# Fitting a helical minibinder to a PilZ domain

A surface that mixes exposed hydrocarbon with charges and backbone groups poses a chemical problem: a binder must cover the greasy parts without stranding polar atoms that were previously paired with water. This site, on a PilZ domain-containing protein from unclassified Candidatus Aminicenantes, presented such a mixture. All structures were model-generated, and binding effects were predicted from them rather than measured.

Target sequence: MKNKNHQSPKRTVRPELTDGFHLPLPMEVEGKDAFGQNFKEKTSLTYISHYGSSFFLKTPVTLGEILRLSIDLPPKLTDNQPLKLILKGEVIFIENSRSQDGGRRVSTKFRSKYIIAPEKD

Starting binder, 71 residues: SESAFARIIRALIRRIRSLIKRMRRRAAARAEEEEEEEDEEDFRLLLKLLMLLQQYFIVEEAAEEEEEEEQ

In silico complex, binder last:
């Protein structure tokens, strides 16, 4: 099957590094919204590279905001332990148009080392 | 009986499990400000292995579509 990539031209991926790929994992995003209030939103990771990640958010956020990203690792990959891949990401891109679900695509650049930890209790 | 494709997938999953265990141990043991090339290498490796796992799923779907379309 031939698939002409019709993805947004606004996305920038550095050419000398591994391009990102689609990785649909459940995740939770938390931080401050565009009004300065704390938020927590469950969403889906859509794209990840070693530089950063993309996902949809319904909550309005601002460029430069540092968000906490908690990505669910599939149980088959963690011996059925509910482990999360946790990183902080700086918002570097927010898509102007909304998806059918009302969310906007947000891209972050990673600003912390990863942590792998179980769910908070 | 299990196909060769299923054996490859299981081996990849096992590799990823081992890597995740190592990454978790290393993250738990490191100082917050410590920068380790090994941490970055493991993160890149995890992403590569996840990409390969995703490719196998995509290849399986593409082969199924190819049978319907070309045959």
């Amino acid at each position: 099957m031939k698939n002409k990539n019709h993805q947004s031209p606004k996305r920038t991926v550095r050419p000398e590094l591994t391009d990102g790929f689609h990785l649909p994992l459940p995740m939770e995003v938390e931080g401050k919204d565009a009004f300065g209030q704390n938020f927590k939103e469950k969403t889906s990771l859509t794209y990840i590279s070693h530089y950063g990640s993309s996902f949809f958010l319904k909550t309005p956020v601002t460029l430069g905001e540092i968000l906490r990203l908690s990505i669910d690792l599939p149980p088959k990959l963690t011996d059925n332990q509910p482990l999360k891949l946790i990183l902080k990401g700086e918002v570097i891109f927010i898509e102007n148009s909304r998806s059918q679900d009302g969310g906007r695509r947000v891209s972050t650049k990673f600003r912390s080392k990863y942590i792998i930890a179980p769910e908070k209790d | 009986s299990e196909s060769a494709f299923a054996r490859i997938i299981r081996a990849l999953i096992r590799r990823i499990r081992s890597l995740i265990k190592r990454m978790r141990r290393r993250a738990a043991a490191r100082a917050e400000e410590e920068e380790e090339e090994e941490d970055e290498e493991d993160f890149r490796l995890l992403l590569k292995l996840l990409m390969l796992l995703q490719q196998y799923f995509i290849v399986e779907e593409a082969a199924e579509e190819e049978e319907e379309e070309e045959q």

The binder had two helices joined by a loop. Helix 1 lay along the target's L73, L77 and D79 and reached Y114 and I116. The loop passed target K113, while helix 2 covered target F21, H50 and strand residues including L85, L87 and F110. Each mutant was built on, and compared with, the best design so far.

## The helix flanks and connecting loop

Mutant Q54Y, scored against the target, showed a predicted loss in affinity. The binder's helix 2 glutamine had only grazed target H22 and P24. Tyrosine rested against P24, and binder R44 gained a salt bridge to target D19. These added contacts did not explain the loss, and the change was dropped.

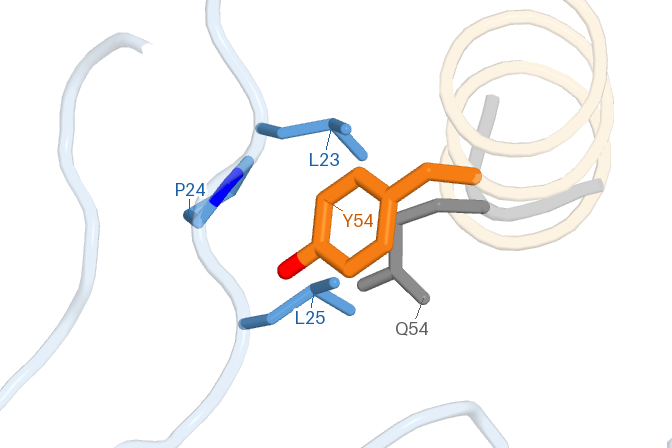
Q54Y near target L23, P24 and L25, with the old side chain gray, the new one orange and target residues blue. Here and below, any dashes link polar atoms that lie close in one sampled model; the text goes by what most predictions agree on, which may be fewer bonds.

Under R30L+L53F, predicted binding was worse. In the binder's loop, R30 had lain against target K113 and hydrogen-bonded to the Y114 backbone. Leucine removed a pairing of like charges but held no lasting contact. On helix 2, F53 pressed against target L77, which L53 had only brushed. The lost loop contacts were a plausible cause, though the two changes could not be separated.

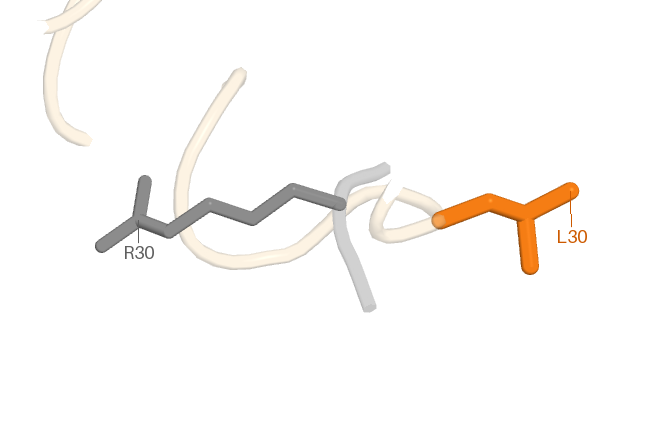
R30L, with the old binder laid onto the new pose and no target residue close enough to draw.

R24L was likely a setback. On helix 1, leucine kept arginine's packing against target L83 and I116 but could not hydrogen-bond to Q81. Binder I20 also left target I116, and R30 lost both its contacts. Arginine offers a hydrocarbon stem and a polar tip, a combination that may have helped seat this end of the helix.

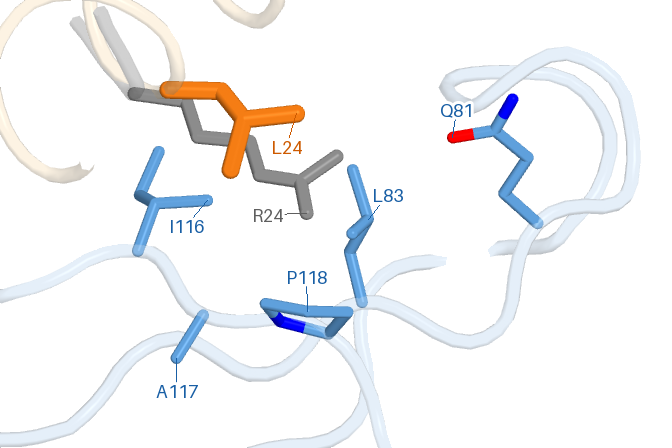
R24L among target Q81, L83, I116 and P118.

R17K+Q54F was expected to leave binding about as it was. On helix 1, lysine preserved the packing on target L77 and the salt bridge to D79, but gave up arginine's hydrogen bond to the K76 backbone. F54 lay against target P24 and L25. The effects may have been small or may have cancelled, and neither change was kept.

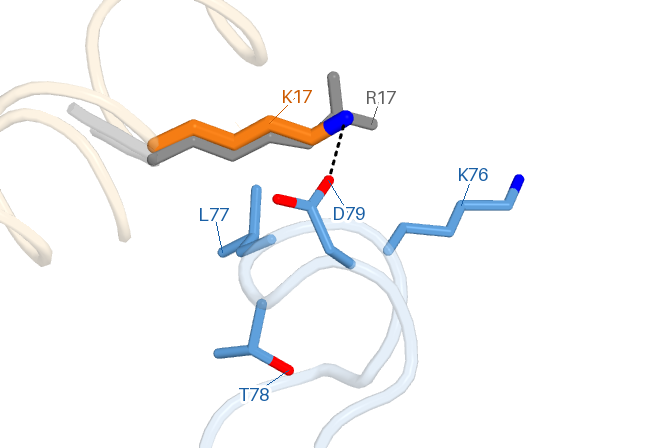
R17K beside target K76, L77, T78 and D79.

For E65M, the takeaway was that predicted binding held steady. Neither glutamate nor methionine maintained a target contact from the far end of helix 2, so the new hydrophobic surface apparently had nothing to cover. The starting binder remained the best design so far.

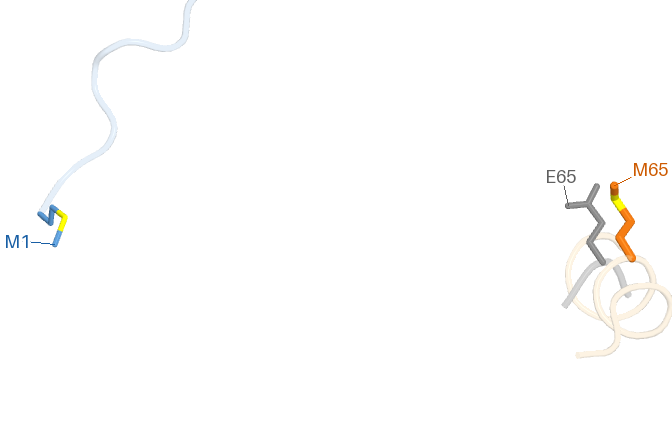
E65M with target M1.

## The target's H50, Y114 and L77 regions

Mutant R44F showed a computed loss in affinity. The helix 2 arginine had both packed against target H50 and hydrogen-bonded to it. Phenylalanine kept the packing and reached target F21, but offered neither a charge nor a hydrogen-bond donor. A purely nonpolar ring seemed a poorer match beside this histidine.

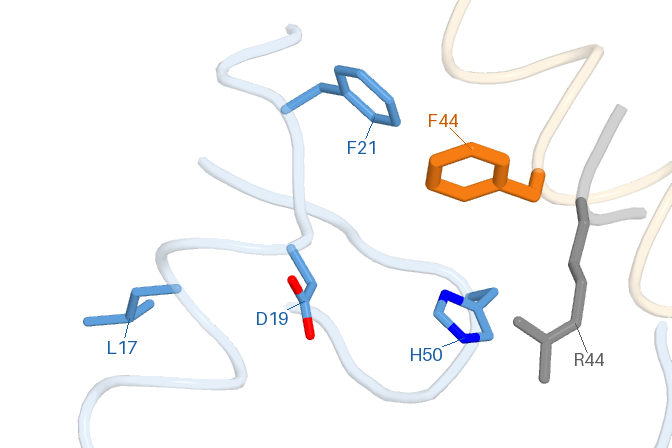
R44F near target L17, D19, F21 and H50.

Under A27S, predicted binding was better. Near the end of helix 1, alanine had made only glancing contact with target Y114, I115 and I116. Serine settled against Y114 and I115 and hydrogen-bonded to the I116 backbone. Its hydroxyl probably satisfied a backbone group while adding little bulk: even hydrophobic residues offer polar partners through their main chain. This mutant became the best design so far.

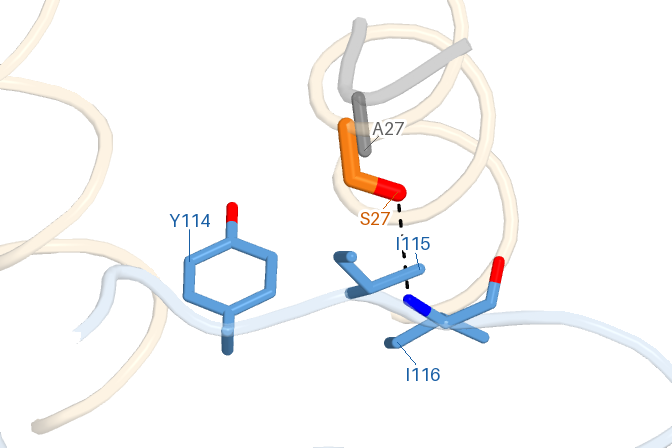
A27S alongside target Y114, I115 and I116.

R17K+E33N was likely an improvement. Lysine again kept the L77 contact and D79 salt bridge on the target, lost the K76 backbone bond, and this time also packed against D79. Position 33, in the binder's loop, had no stable target contact before or after. Binder D39 lost a hydrogen bond to target Y114, and binder L47 left target F21. The contacts gave no clear explanation, and neither change could be credited alone. Both were carried forward with A27S.

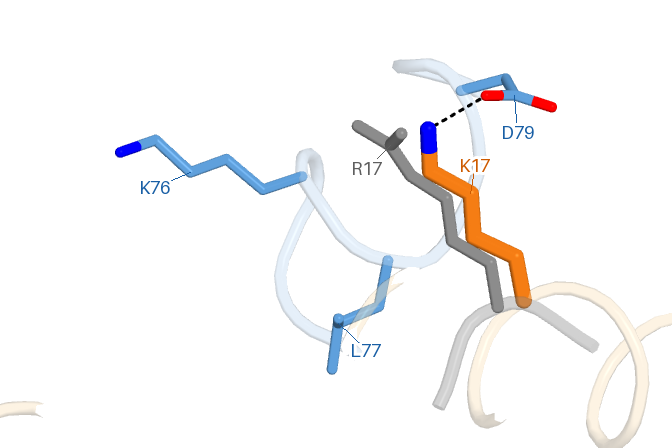
R17K next to target K76, L77 and D79.

D42E was expected to weaken binding greatly. On helix 2, aspartate had scarcely reached target Y114, whereas the longer glutamate hydrogen-bonded to it. However, the binder shifted: its I20 lost target L73 and I116, and its S27 came off Y114. One extra methylene appeared to buy a hydrogen bond at the cost of helix 1 packing.

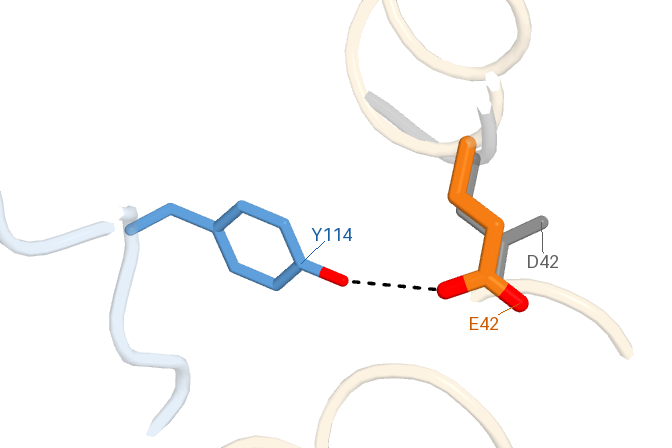
D42E with target Y114.

The takeaway for I16W+R44T was that predicted binding deteriorated. On helix 1, tryptophan extended isoleucine's contact with target L77 to L73 and hydrogen-bonded to the L77 backbone. T44 retained both kinds of contact with target H50. Binder E38, L46 and L50 gained target K113, L85 and P74, respectively, but binder K17 lost L77, and I20 lost L73 and L77. The bulky indole may have displaced its neighbors, although R44T could also have contributed.

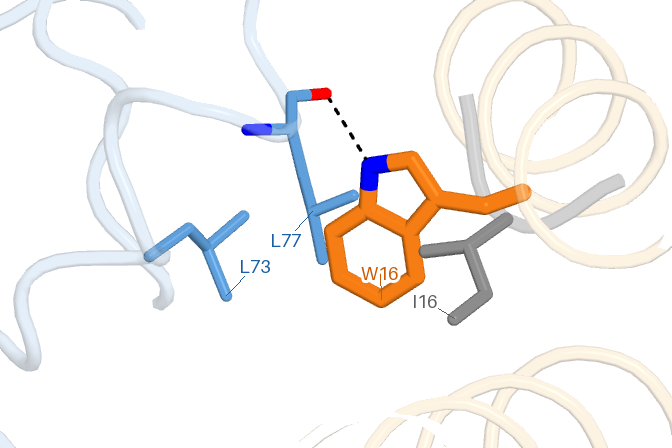
I16W against target L73 and L77.

## The target's strand surface and K113

Mutant E40R+F43L showed a large predicted loss in affinity. On helix 2, F43 had nestled among target H50, L85, L87, F110 and Y114, while E40 had just brushed H50. The mutant could not be placed reliably on the target, so its contacts were unknown. Shrinking the ring, reversing the nearby charge, or both could have been responsible.

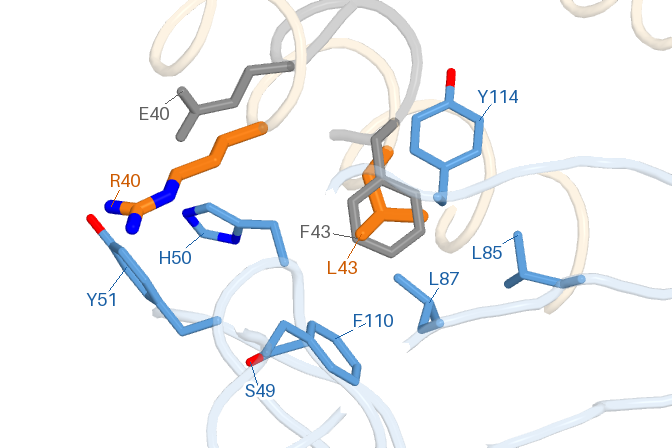
F43L and E40R near target H50, Y51, L85, L87, F110 and Y114.

Under R30W, modelled binding was worse. Tryptophan still lay against target K113 from the binder's loop, but the hydrogen bond to the Y114 backbone disappeared. As with the earlier leucine, this suggested that hydrophobic surface was a poor substitute for arginine's flexible polar reach.

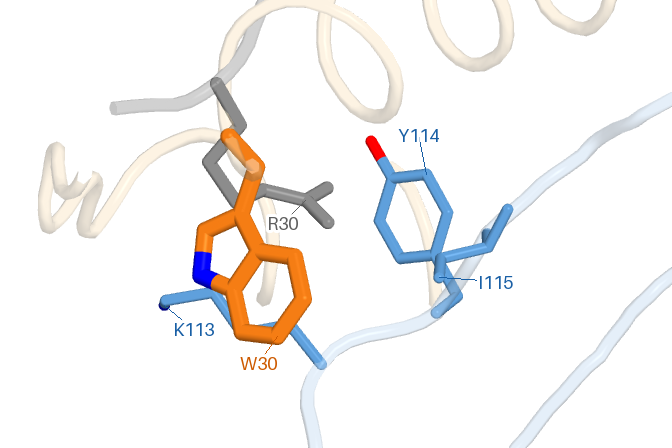
R30W beside target K113, Y114 and I115.

E35Q+F43A was likely a major setback. The binder's loop residue E35 had rested on target K113, and glutamine removed its charge. Alanine removed the entire ring that had fitted among target L85, L87 and F110. No trustworthy binding arrangement emerged. An emptied hydrophobic site was a reasonable suspicion, but F43A was not tested alone.

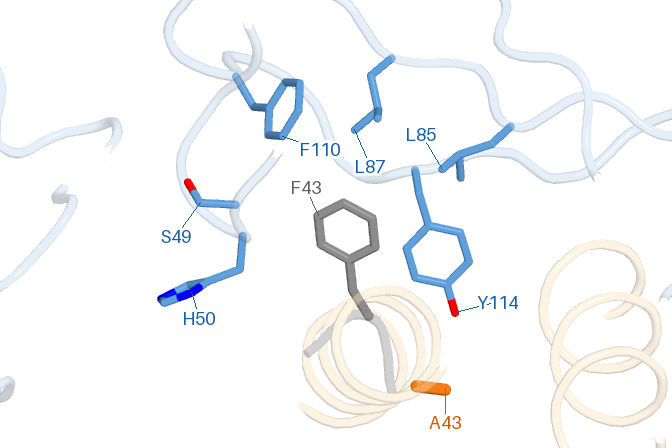
F43A laid onto the earlier design's pose, among target H50, L85, L87, F110 and Y114.

## Helix 2 and the charged rim

F57E was expected to leave binding essentially unchanged. The helix 2 phenylalanine had no persistent target contact, while glutamate formed a salt bridge with target K76. Exposed charges are already well solvated, which may explain why pairing them brought no clear gain. The change was not kept.

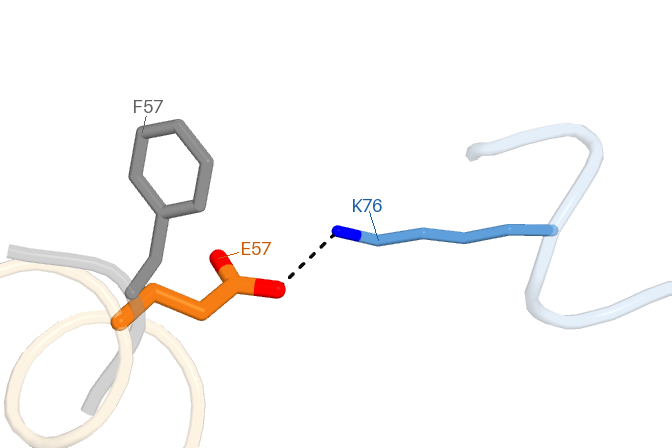
F57E with target K76.

The takeaway for E35F+F43L was that predicted binding declined. F35 lay on target K113, as glutamate had. L43 kept target H50 and L85 but no longer reached L87, F110 or Y114. Binder L47 traded target H50 for F21 and L23, and binder L50 also gained L23. Leucine seemed too small to replace the ring, consistent with both earlier mutants at position 43, though each included a second change.

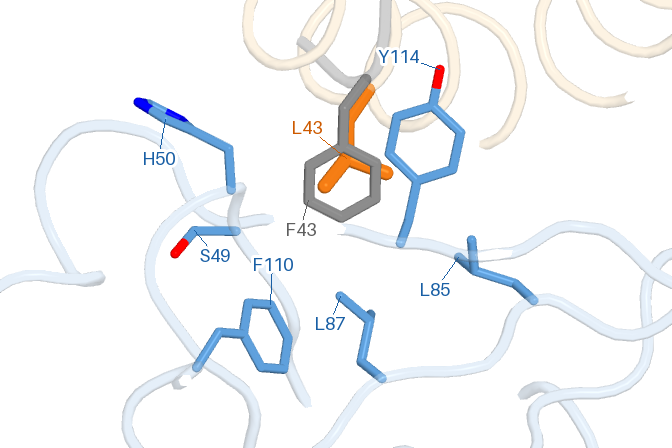
F43L among target H50, L85, L87, F110 and Y114.

Mutant R44K+F57E showed no appreciable change in computed affinity. E57 again paired with target K76, and K44 packed on target H50 without arginine's hydrogen bond. Since F57E alone had been neutral, that bond appeared dispensable. A long, positively charged side chain may have mattered more, a feature both phenylalanine and threonine lacked. Neither change was adopted.

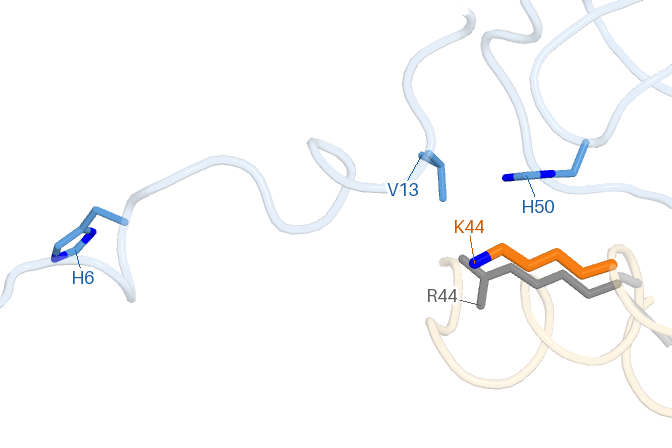
R44K near target H6, V13 and H50.

Under K21E, predicted binding was largely unaffected. The helix 1 lysine's salt bridge to target D79 vanished, and glutamate found no steady partner. Binder R24 also lost its hydrogen bond to target Q81. Both interactions seemed expendable here, suggesting that R24L had cost more than that hydrogen bond alone. K21 stayed.

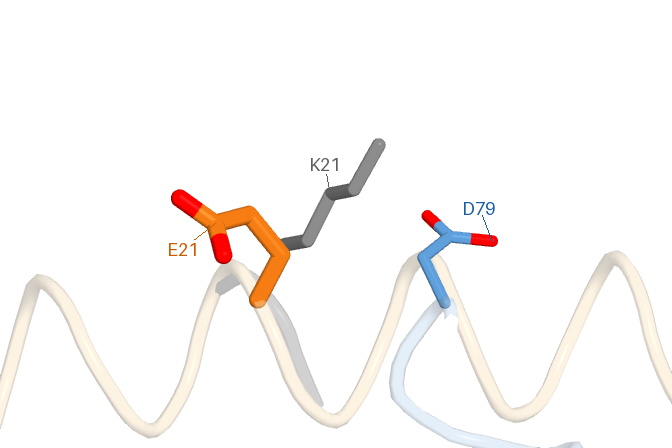
K21E with target D79.

L47Y was likely a severe setback. The helix 2 leucine had fitted against target I48, S49 and H50, whereas the tyrosine mutant had no dependable modelled position on the target. A larger, rigid ring with a hydroxyl may have been too much for this space, though no new contacts were available to confirm that.

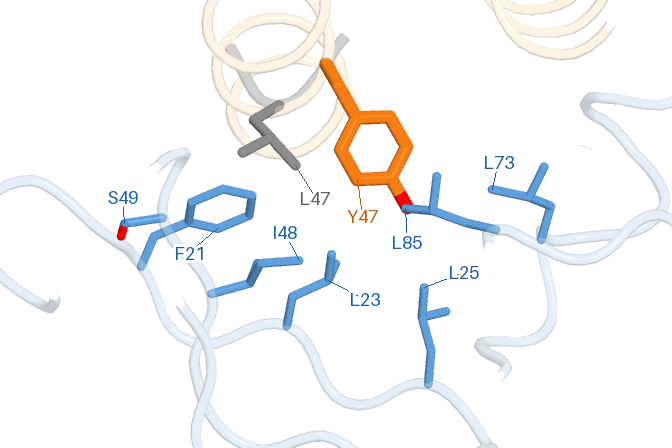
L47Y laid onto the earlier design's pose, near target F21, L23, I48, S49 and L85.

D39M+L50V was expected to leave binding roughly as it was. Both helix 2 positions had touched the target only lightly. M39 now packed on target K113 and Y114, and V50 on target F21 and L23. Binder E36 gained K113, but R30 lost its K113 contact and Y114 backbone bond. The new packing may have offset those losses, and the changes were not kept.

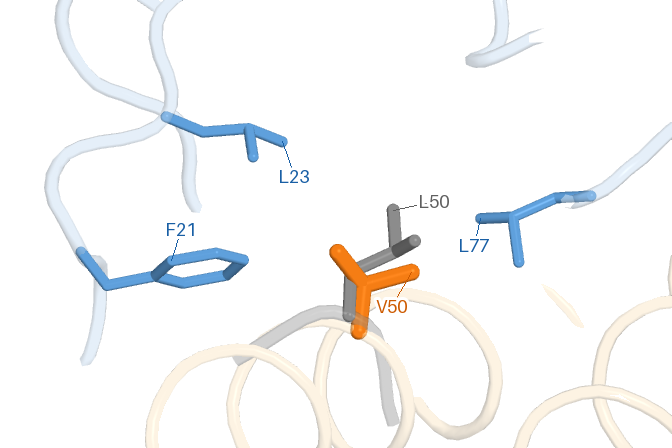
L50V near target F21, L23 and L77.

## The whole interface

The best design overall carried R17K+A27S+E33N. Its predicted binding was far better than that of the starting binder, and its interface was modelled with confidence.

Final sequence: SESAFARIIRALIRRIKSLIKRMRRRSAARAENEEEEEDEEDFRLLLKLLMLLQQYFIVEEAAEEEEEEEQ

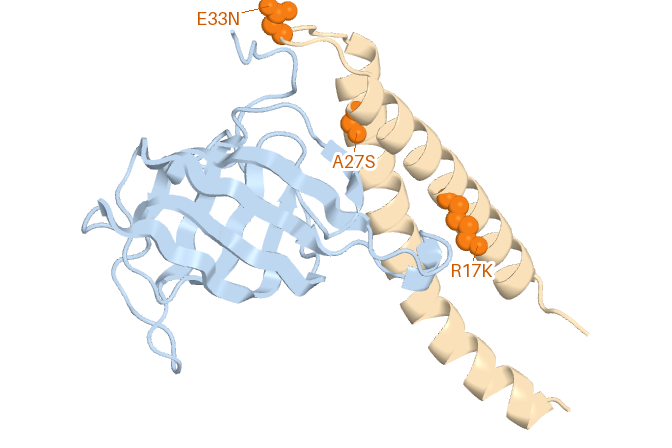
The final complex, with the target pale blue, the binder pale orange and side chains that differ from the start as orange spheres.

The predictions favored close-fitting hydrophobic side chains on helix 2: phenylalanine at binder position 43 among target L85, L87, F110 and Y114, and leucine at 47 against target I48, S49 and H50. On helix 1, binder I13, I16 and I20 covered target L77, with I20 and M23 reaching I116. Mutants that pulled I20 away from its partners were predicted to bind less well.

Around that packing, the predictions favored well-placed polar groups. Serine at binder position 27, bonded to the target's I116 backbone, gave the only gain traceable to a single change. Arginine suited binder positions 24 and 30, near target L83 and the Y114 backbone. Either arginine or lysine served at 17 beside target D79 and at 44 beside target H50.

The predictions argued against shrinking binder F43, placing tyrosine at 47 or 54, lengthening D42, or replacing R24, R30 or R44 with the hydrophobic residues tried. Salt bridges from binder positions 21 and 57 made little difference. Above all, the models favored additions that left the existing hydrophobic fit undisturbed.